# Nanobody variants against peptide methionine sulfoxide reductase

The target was peptide methionine sulfoxide reductase from Alphaproteobacteria.

Target sequence: MSDRVEAFLAGLGRLPKGYSEGNHAGRRYGVTLAGSGDGRRRWLYAEELGGSGRISCNIYLDREGKALLRPCEMPLDKVIDFVLGFRAG

Starting nanobody, numbered sequentially along the chain: EVQLVESGGGLVQPGRSLTLSCAASGFTISTNIMGWYRQAPGKQRELVALILADFTMYADSVKGRFTISRDNAKNSIYLQMNSLRPEDTALYYCAKLGYRDTNEIRITAKYWGQGTQVTVSS

Structure prediction before any mutation:
């Protein structure tokens, strides 16, 4: 059972749509929650301002209509930890 | 004993609006991923919208026209359908979604209701 996944999805829902800035683990990040024009793809992207930290996760519907959240070249736990610890503002 | 009971379907003319409702029992919707699916004749069931807290996701074909919402006090979700088109004709299902997580989160329907028919026709 993964209670962290439910908290993660709830945290995604609290993120401002589009671009926002905030803090994670004492570092400043620019965060984008955006989507493609066809509505089948969305993504979460975060970049540390003045540093090298980066978060990237695709969110999309597959051909069977299932929703997938797939990290880009990084562990799922890294993306989850970011969202759970990110504070906008 | 998860139960999902859809209502609000019907026959409407193109351009009109309709609101679907889904009453859930056997679990609390506020901490679960909920969604609406539809199945047109001869087609596979497809996700229309999903919601968890403020996180929502819509199929492109309905984005801007349909809005999913929830009422935690009534343990219910809704689908407001505006500017209906003949291609929206389908059996609409309320669903409780689950997930599996390994190196990705995969969200799929786990339980469904019986569906409510929406027919958009002149």
């Amino acid at each position: 059972m993964s209670d962290r996944v439910e908290a993660f999805l709830a945290g995604l829902g609290r993120l401002p749509k589009g671009y926002s800035e905030g803090n994670h683990a004492g570092r400043r990040y620019g965060v984008t929650l955006a989507g493609s024009g066809d509505g089948r793809r969305r993504w979460l992207y975060a970049e540390e301002l003045g540093g090298s930290g980066r978060i990237s996760c695709n969110i999309y519907l597959d051909r069977e209509g299932k929703a997938l959240l797939r990290p880009c070249e990084m562990p799922l736990d890294k993306v989850i930890d970011f969202v759970l610890g990110f504070r906008a503002g | 004993e998860v139960q999902l009971v859809e209502s609000g379907g019907g026959l409407v003319q193109p351009g009109r609006s309709l609101t679907l409702s889904c009453a859930a029992s056997g679990f609390t919707i506020s901490t679960n991923i909920m969604g609406w699916y539809r199945q047109a004749p001869g087609k596979q069931r497809e996700l229309v919208a999903l919601i968890l807290a403020d996180f929502t996701m819509y199929a492109d074909s309905v984005k801007g026209r349909f809005t999913i919402s929830r009422d935690n006090a009534k343990n219910s979700i809704y689908l407001q359908m505006n500017s209906l088109r003949p291609e929206d004709t389908a059996l609409y299902y309320c669903a409780k979604l689950g997930y599996r997580d390994t190196n990705e989160i995969r969200i799929t329907a786990k339980y469904w209701g019986q569906g409510t028919q929406v027919t958009v026709s002149s």

Nothing was measured in the lab: every structure and outcome here was a computational prediction.

## 1. L52A

L52A, in the binder's CDR2, gave a better predicted binder and became the current lead. Leu52 had rested against Leu9 on a target helix, and alanine kept that contact. A methyl group apparently sufficed to reach this hydrophobic partner, perhaps with less crowding.

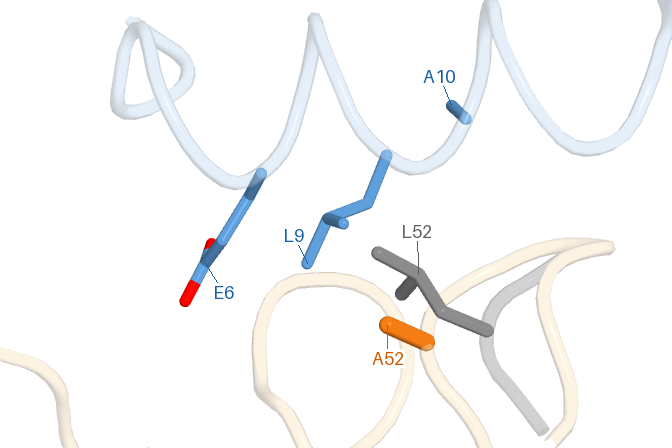
L52A beside target Glu6, Leu9 and Ala10, with the old side chain in gray, the new one in orange and target residues in blue. These views use one predicted model apiece and draw its polar contacts as dashes; the text counts only contacts that most of the models share.

## 2. Y99M

With Y99M in CDR3, the candidate was a far poorer predicted binder. In the current lead, Tyr99 lay against target Val5, whereas the methionine variant could not be placed reliably on the target. A flexible chain may have been an inadequate substitute for the flat ring and its hydroxyl.

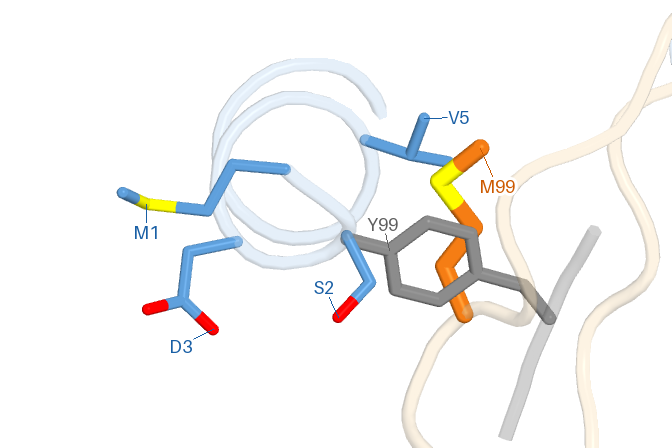
Y99M with target Met1, Ser2, Asp3 and Val5.

## 3. I33V and F55W

Pairing I33V in CDR1 with F55W in CDR2 produced a much poorer predicted binder. The binder's Ile33 had touched target Leu9, while its Phe55 had nestled among target Leu9, Leu12, Arg42 and Ile59. No dependable complex emerged. Shrinking one side chain and enlarging the other may have spoiled their shared fit around Leu9.

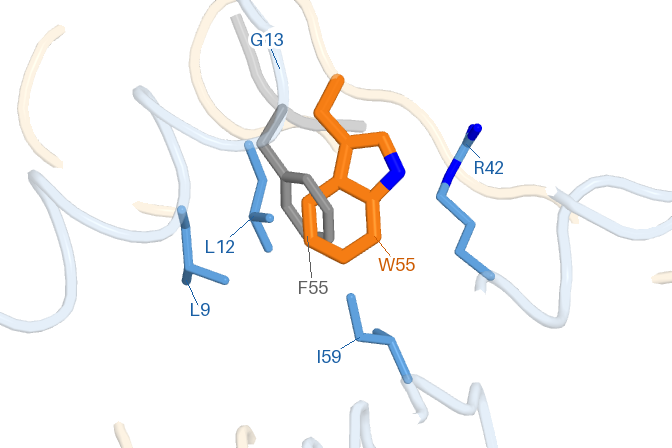
F55W among target Leu9, Leu12, Gly13, Arg42 and Ile59.

## 4. N32G and F55D

The candidate carrying N32G in CDR1 and F55D in CDR2 was a far poorer predicted binder, and its position on the target was uncertain. Binder Asn32 had only grazed target Glu6, but binder Phe55 had covered a largely hydrophobic patch. Burying a carboxylate there would probably be costly, although glycine could also have loosened CDR1.

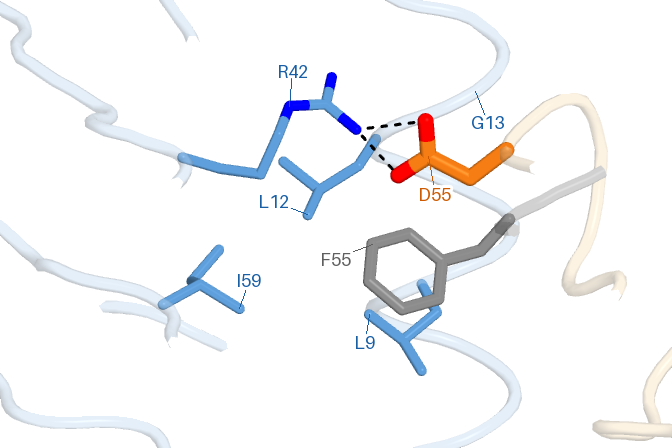
F55D alongside target Leu9, Leu12, Arg42 and Ile59.

## 5. R106V

R106V in CDR3 made a better predicted binder and joined L52A in the current lead. Arg106 had leaned on target Leu68, with its positive charge close to target Arg70. Valine contacted target Lys66 instead, and binder Asp54 gained a contact with target Arg14. Relief of charge repulsion was a plausible cause, and valine's preference for extended backbones may also have helped beside a target strand.

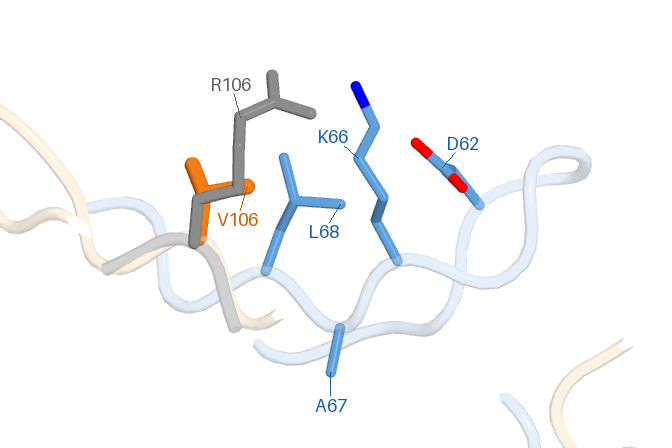
R106V near target Asp62, Lys66, Ala67 and Leu68.

## 6. T102Y and I107W

Together, the CDR3 mutations T102Y and I107W yielded a much poorer predicted binder. Binder Thr102 had scarcely reached target Leu76, whereas binder Ile107 had sat against target Ala67 and formed a backbone hydrogen bond with it. The candidate had no reliable binding arrangement. A bulky indole may have disrupted that backbone pairing, but neither mutation was tried alone.

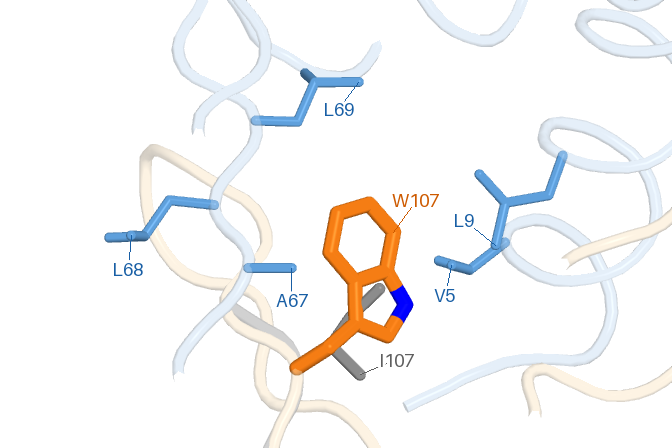
I107W with target Val5, Leu9, Ala67, Leu68 and Leu69.

## 7. A53E

A53E in CDR2 gave a comparable predicted binder and was not kept. Both alanine and glutamate contacted target Ala10. The site seemed to have room for a longer, charged side chain without drawing any benefit from it.

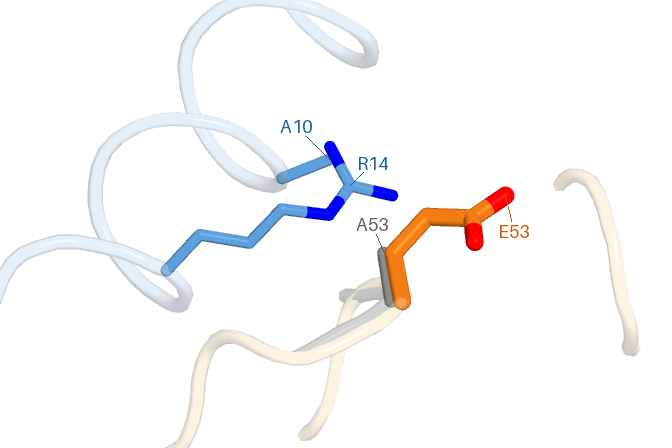
A53E next to target Ala10 and Arg14.

## 8. S30G

After S30G in CDR1, the nanobody was neither a better nor a poorer predicted binder, so the current lead retained Ser30. Neither residue made a lasting contact with the target, which was consistent with the serine hydroxyl being dispensable.

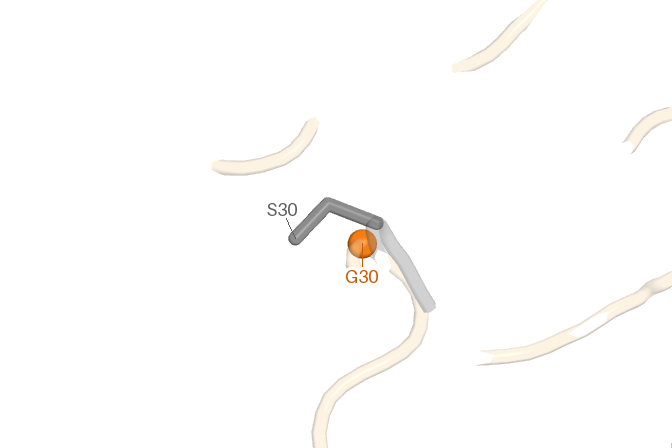
S30G, with no target residue near enough to be drawn.

## 9. A52G and M57L

A far poorer predicted binder resulted from combining A52G and M57L in CDR2. Binder Ala52 had touched target Leu9, and binder Met57 had lain along target Ile59, Tyr60 and Leu61. The candidate could not be positioned with confidence. Contacts with a helix and a strand were altered at once, so this result alone could not assign the loss.

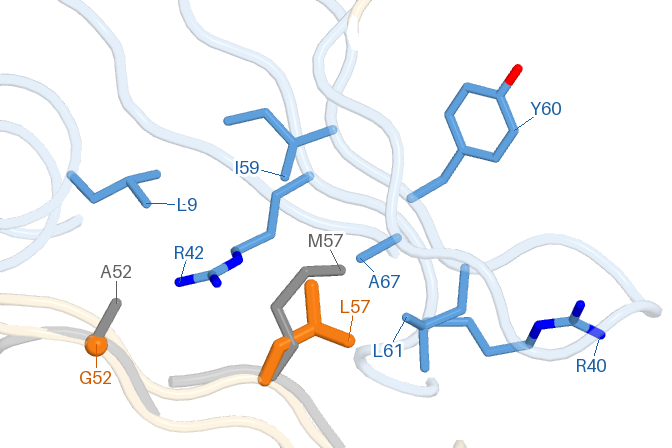
A52G and M57L laid onto the earlier design's pose, near target Leu9, Ile59, Tyr60 and Leu61.

## 10. T31W and T56Q

T31W in CDR1 plus T56Q in CDR2 made a poorer predicted binder. Binder Thr31 had brushed target Met1 and Glu6, and tryptophan brushed only Glu6, so its large ring found little to cover. Binder Gln56 preserved the backbone hydrogen bond to target Arg42. These small contact changes did not explain the decline.

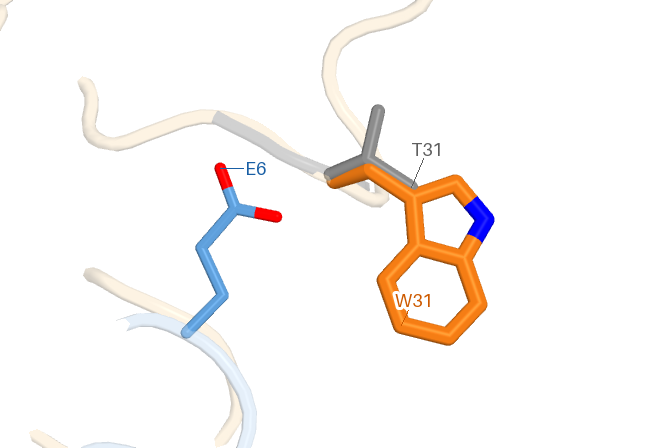
T31W beside target Glu6.

## 11. E104L and I105F

With E104L and I105F in CDR3, the candidate was a much poorer predicted binder and lacked a trustworthy complex. Binder Glu104 had formed a salt bridge with target Arg70. Binder Ile105 had fitted among target Val5, Phe8, Leu69 and Leu76, its backbone hydrogen-bonded to that of Leu69. Leucine could not supply the charge pair, and phenylalanine may have overfilled the hydrophobic pocket.

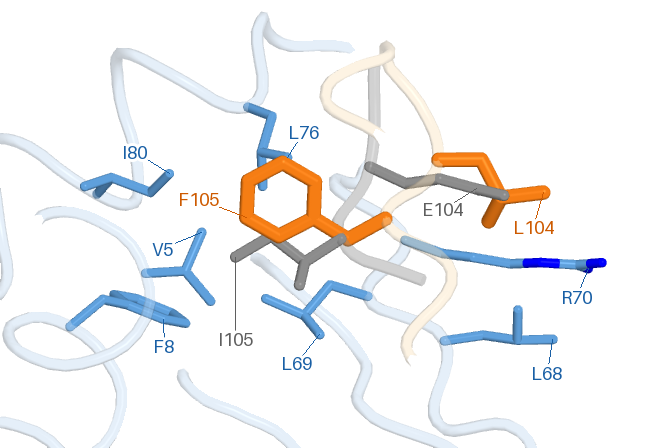
E104L and I105F with target Val5, Phe8, Leu69, Arg70 and Leu76.

## 12. M57L

On its own, M57L gave a predicted binder on a par with the current lead and was not adopted. Leucine kept methionine's contact with target Leu61 but traded target Ile59 and Tyr60 for Arg42, while binder Asp54 lost target Arg14. This tolerance suggested that candidate 9 had suffered from A52G, alone or in combination, perhaps because glycine left no side chain to meet target Leu9.

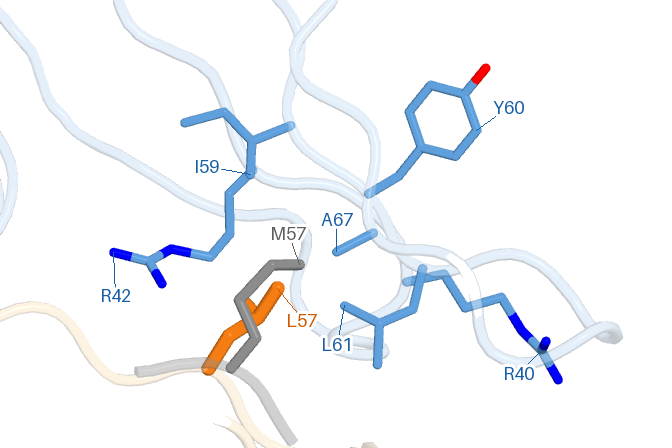
M57L near target Arg42, Ile59, Tyr60 and Leu61.

## 13. T56V

The CDR2 mutation T56V left the nanobody a similar predicted binder, and threonine stayed. Valine maintained the hydrogen bond to target Arg42. Because the binder made that bond through its backbone, exchanging a side-chain hydroxyl for a methyl group presumably mattered little.

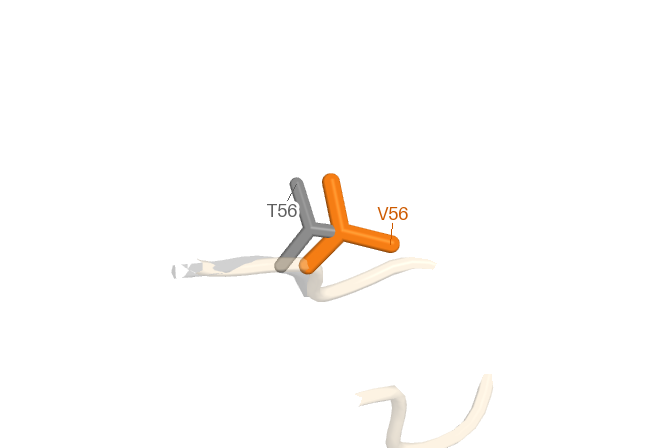
T56V, with no target residue close enough to show.

## 14. M57Y

M57Y in CDR2 produced a far poorer predicted binder. Tyrosine contacted target Arg42, Ile59 and Leu61 and hydrogen-bonded to the Ile59 backbone, but gave up target Tyr60. Elsewhere, binder Asp54 and Val106 lost target Arg14 and Lys66, respectively. Since methionine and leucine both fitted, the larger, rigid ring may have shifted the binder at a cost that the new bond could not repay.

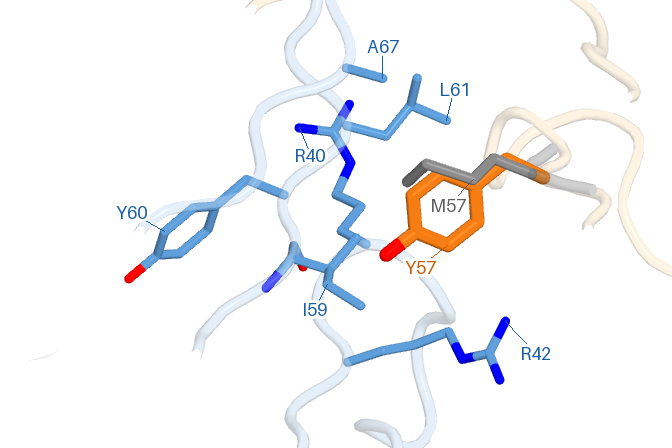
M57Y alongside target Arg42, Ile59, Tyr60 and Leu61.

## 15. Y99I

The Y99I candidate was a much poorer predicted binder, with no convincing placement on the target. In the current lead's CDR3, Tyr99 rested on target Val5 and hydrogen-bonded to the backbone of target Ser2. Like methionine, isoleucine offered neither a ring nor a hydroxyl, which suggested that hydrophobicity alone was insufficient here.

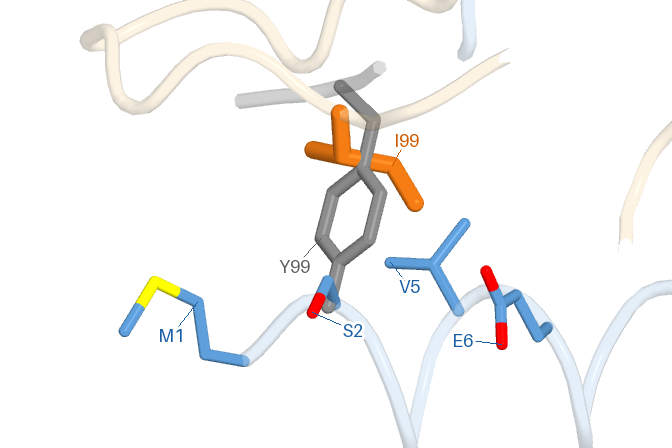
Y99I with target Met1, Ser2, Val5 and Glu6.

## 16. I33V

Alone, I33V in CDR1 made a poorer predicted binder. Isoleucine had pressed against target Leu9, but the shorter valine only skimmed target Glu6 and Leu9, probably leaving the packing looser. Binder Phe55 and Lys63 picked up target Arg42 and Asp38, respectively, while binder Asp54 lost target Arg14. The larger drop in candidate 3, though from an earlier lead, hinted that F55W had done additional harm.

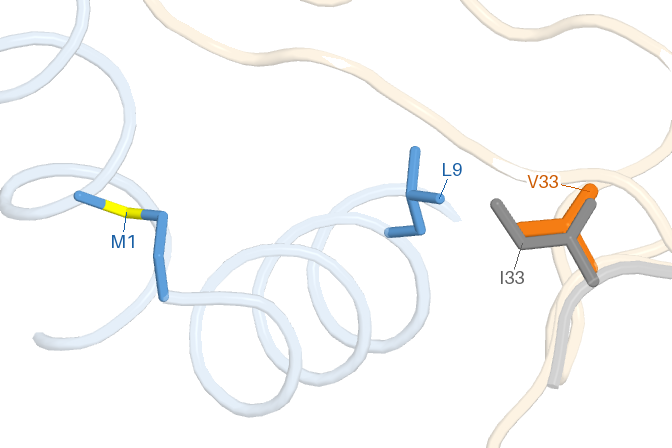
I33V next to target Met1 and Leu9.

## 17. L50H

A far poorer predicted binder came from L50H in CDR2. Leucine and histidine both made only marginal contact with target Ala67, and binder Asp54 lost target Arg14. These contacts did not account for so large an effect. A polar ring might have disturbed the binder's own packing beneath the interface.

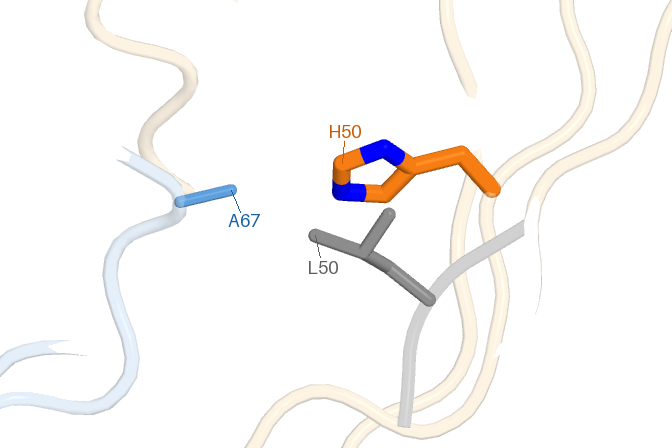
L50H beside target Ala67.

## 18. E104F

E104F in CDR3 yielded a roughly equivalent predicted binder and was not carried forward. Phenylalanine gave up the salt bridge but lay against target Arg70 and Leu68, and binder Asp54 lost target Arg14. The added packing may have offset the missing charge pair. This made I105F the likelier source of trouble in candidate 11, although leucine at position 104 need not have behaved like phenylalanine.

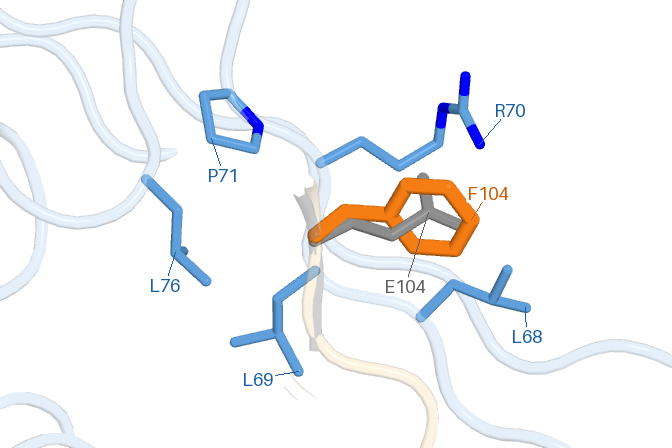
E104F near target Leu68, Leu69, Arg70 and Pro71.

## 19. R100W and D101V

Combining R100W and D101V in CDR3 gave a better predicted binder, which became the current lead. Binder position 100 had no persistent target contact before or after. Binder Asp101 had sat against target Val5, whereas valine lightly touched target Val5 and Leu76. Binder Met57 gained target Arg42, and binder Asp54 lost target Arg14. Removing a charge beside a hydrophobic surface may have helped, but the contacts offered no clear explanation and neither mutation could be credited alone.

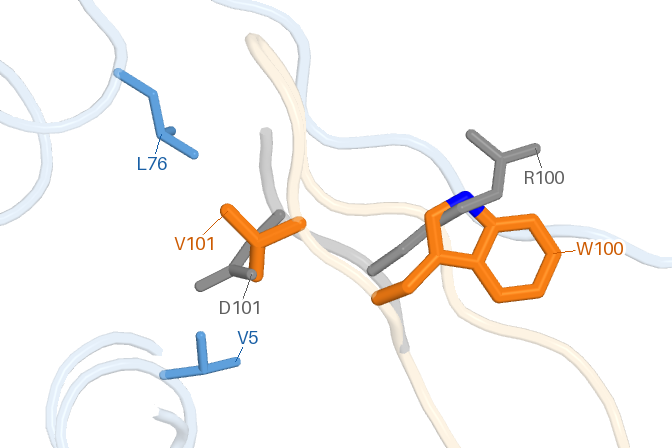
R100W and D101V with target Val5 and Leu76.

## Final design and target preferences

Candidate 19 was the best overall. It carried L52A, R100W, D101V and R106V and was a far better predicted binder than the starting nanobody, with a confidently modelled interface.

Final sequence: EVQLVESGGGLVQPGRSLTLSCAASGFTISTNIMGWYRQAPGKQRELVALIAADFTMYADSVKGRFTISRDNAKNSIYLQMNSLRPEDTALYYCAKLGYWVTNEIVITAKYWGQGTQVTVSS

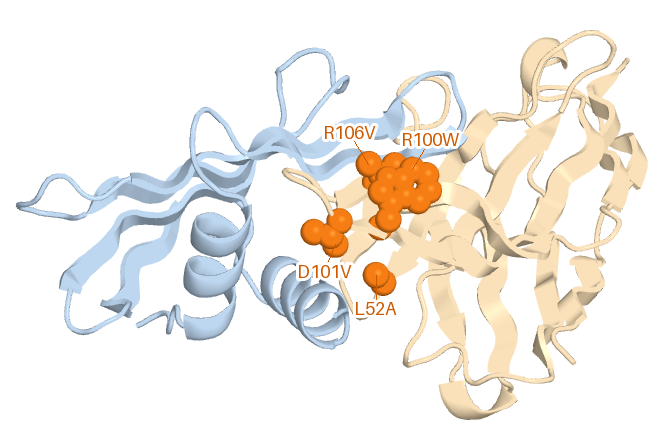
The whole final complex, with the target in pale blue, the binder in pale orange and side chains that differ from the start as orange spheres.

The predictions favored closely sized hydrophobic side chains against the target helix bearing Val5, Leu9 and Leu12. On the binder, this meant isoleucine at 33, a small alanine at 52, phenylalanine at 55, and tyrosine at 99, which also hydrogen-bonded to target Ser2. Along the target strands, they favored methionine or leucine at binder position 57, plus binder Ile105 and Ile107, whose backbones paired with target Leu69 and Ala67. The case for positions 55, 105 and 107 rested on contacts and paired mutations only.

Near target Arg70, the predictions preferred neutral valine to arginine at binder position 106, and accepted either glutamate or phenylalanine at 104. Binder Trp100 and Val101 were favored as a pair, while S30G, A53E and T56V made little difference. The changes to avoid were shortening binder Ile33, histidine at 50, tyrosine at 57 and nonaromatic replacements at 99. With less certainty, the predictions also argued against glycine at 52, a negative charge at 55, and added aromatic bulk at 55, 105 or 107.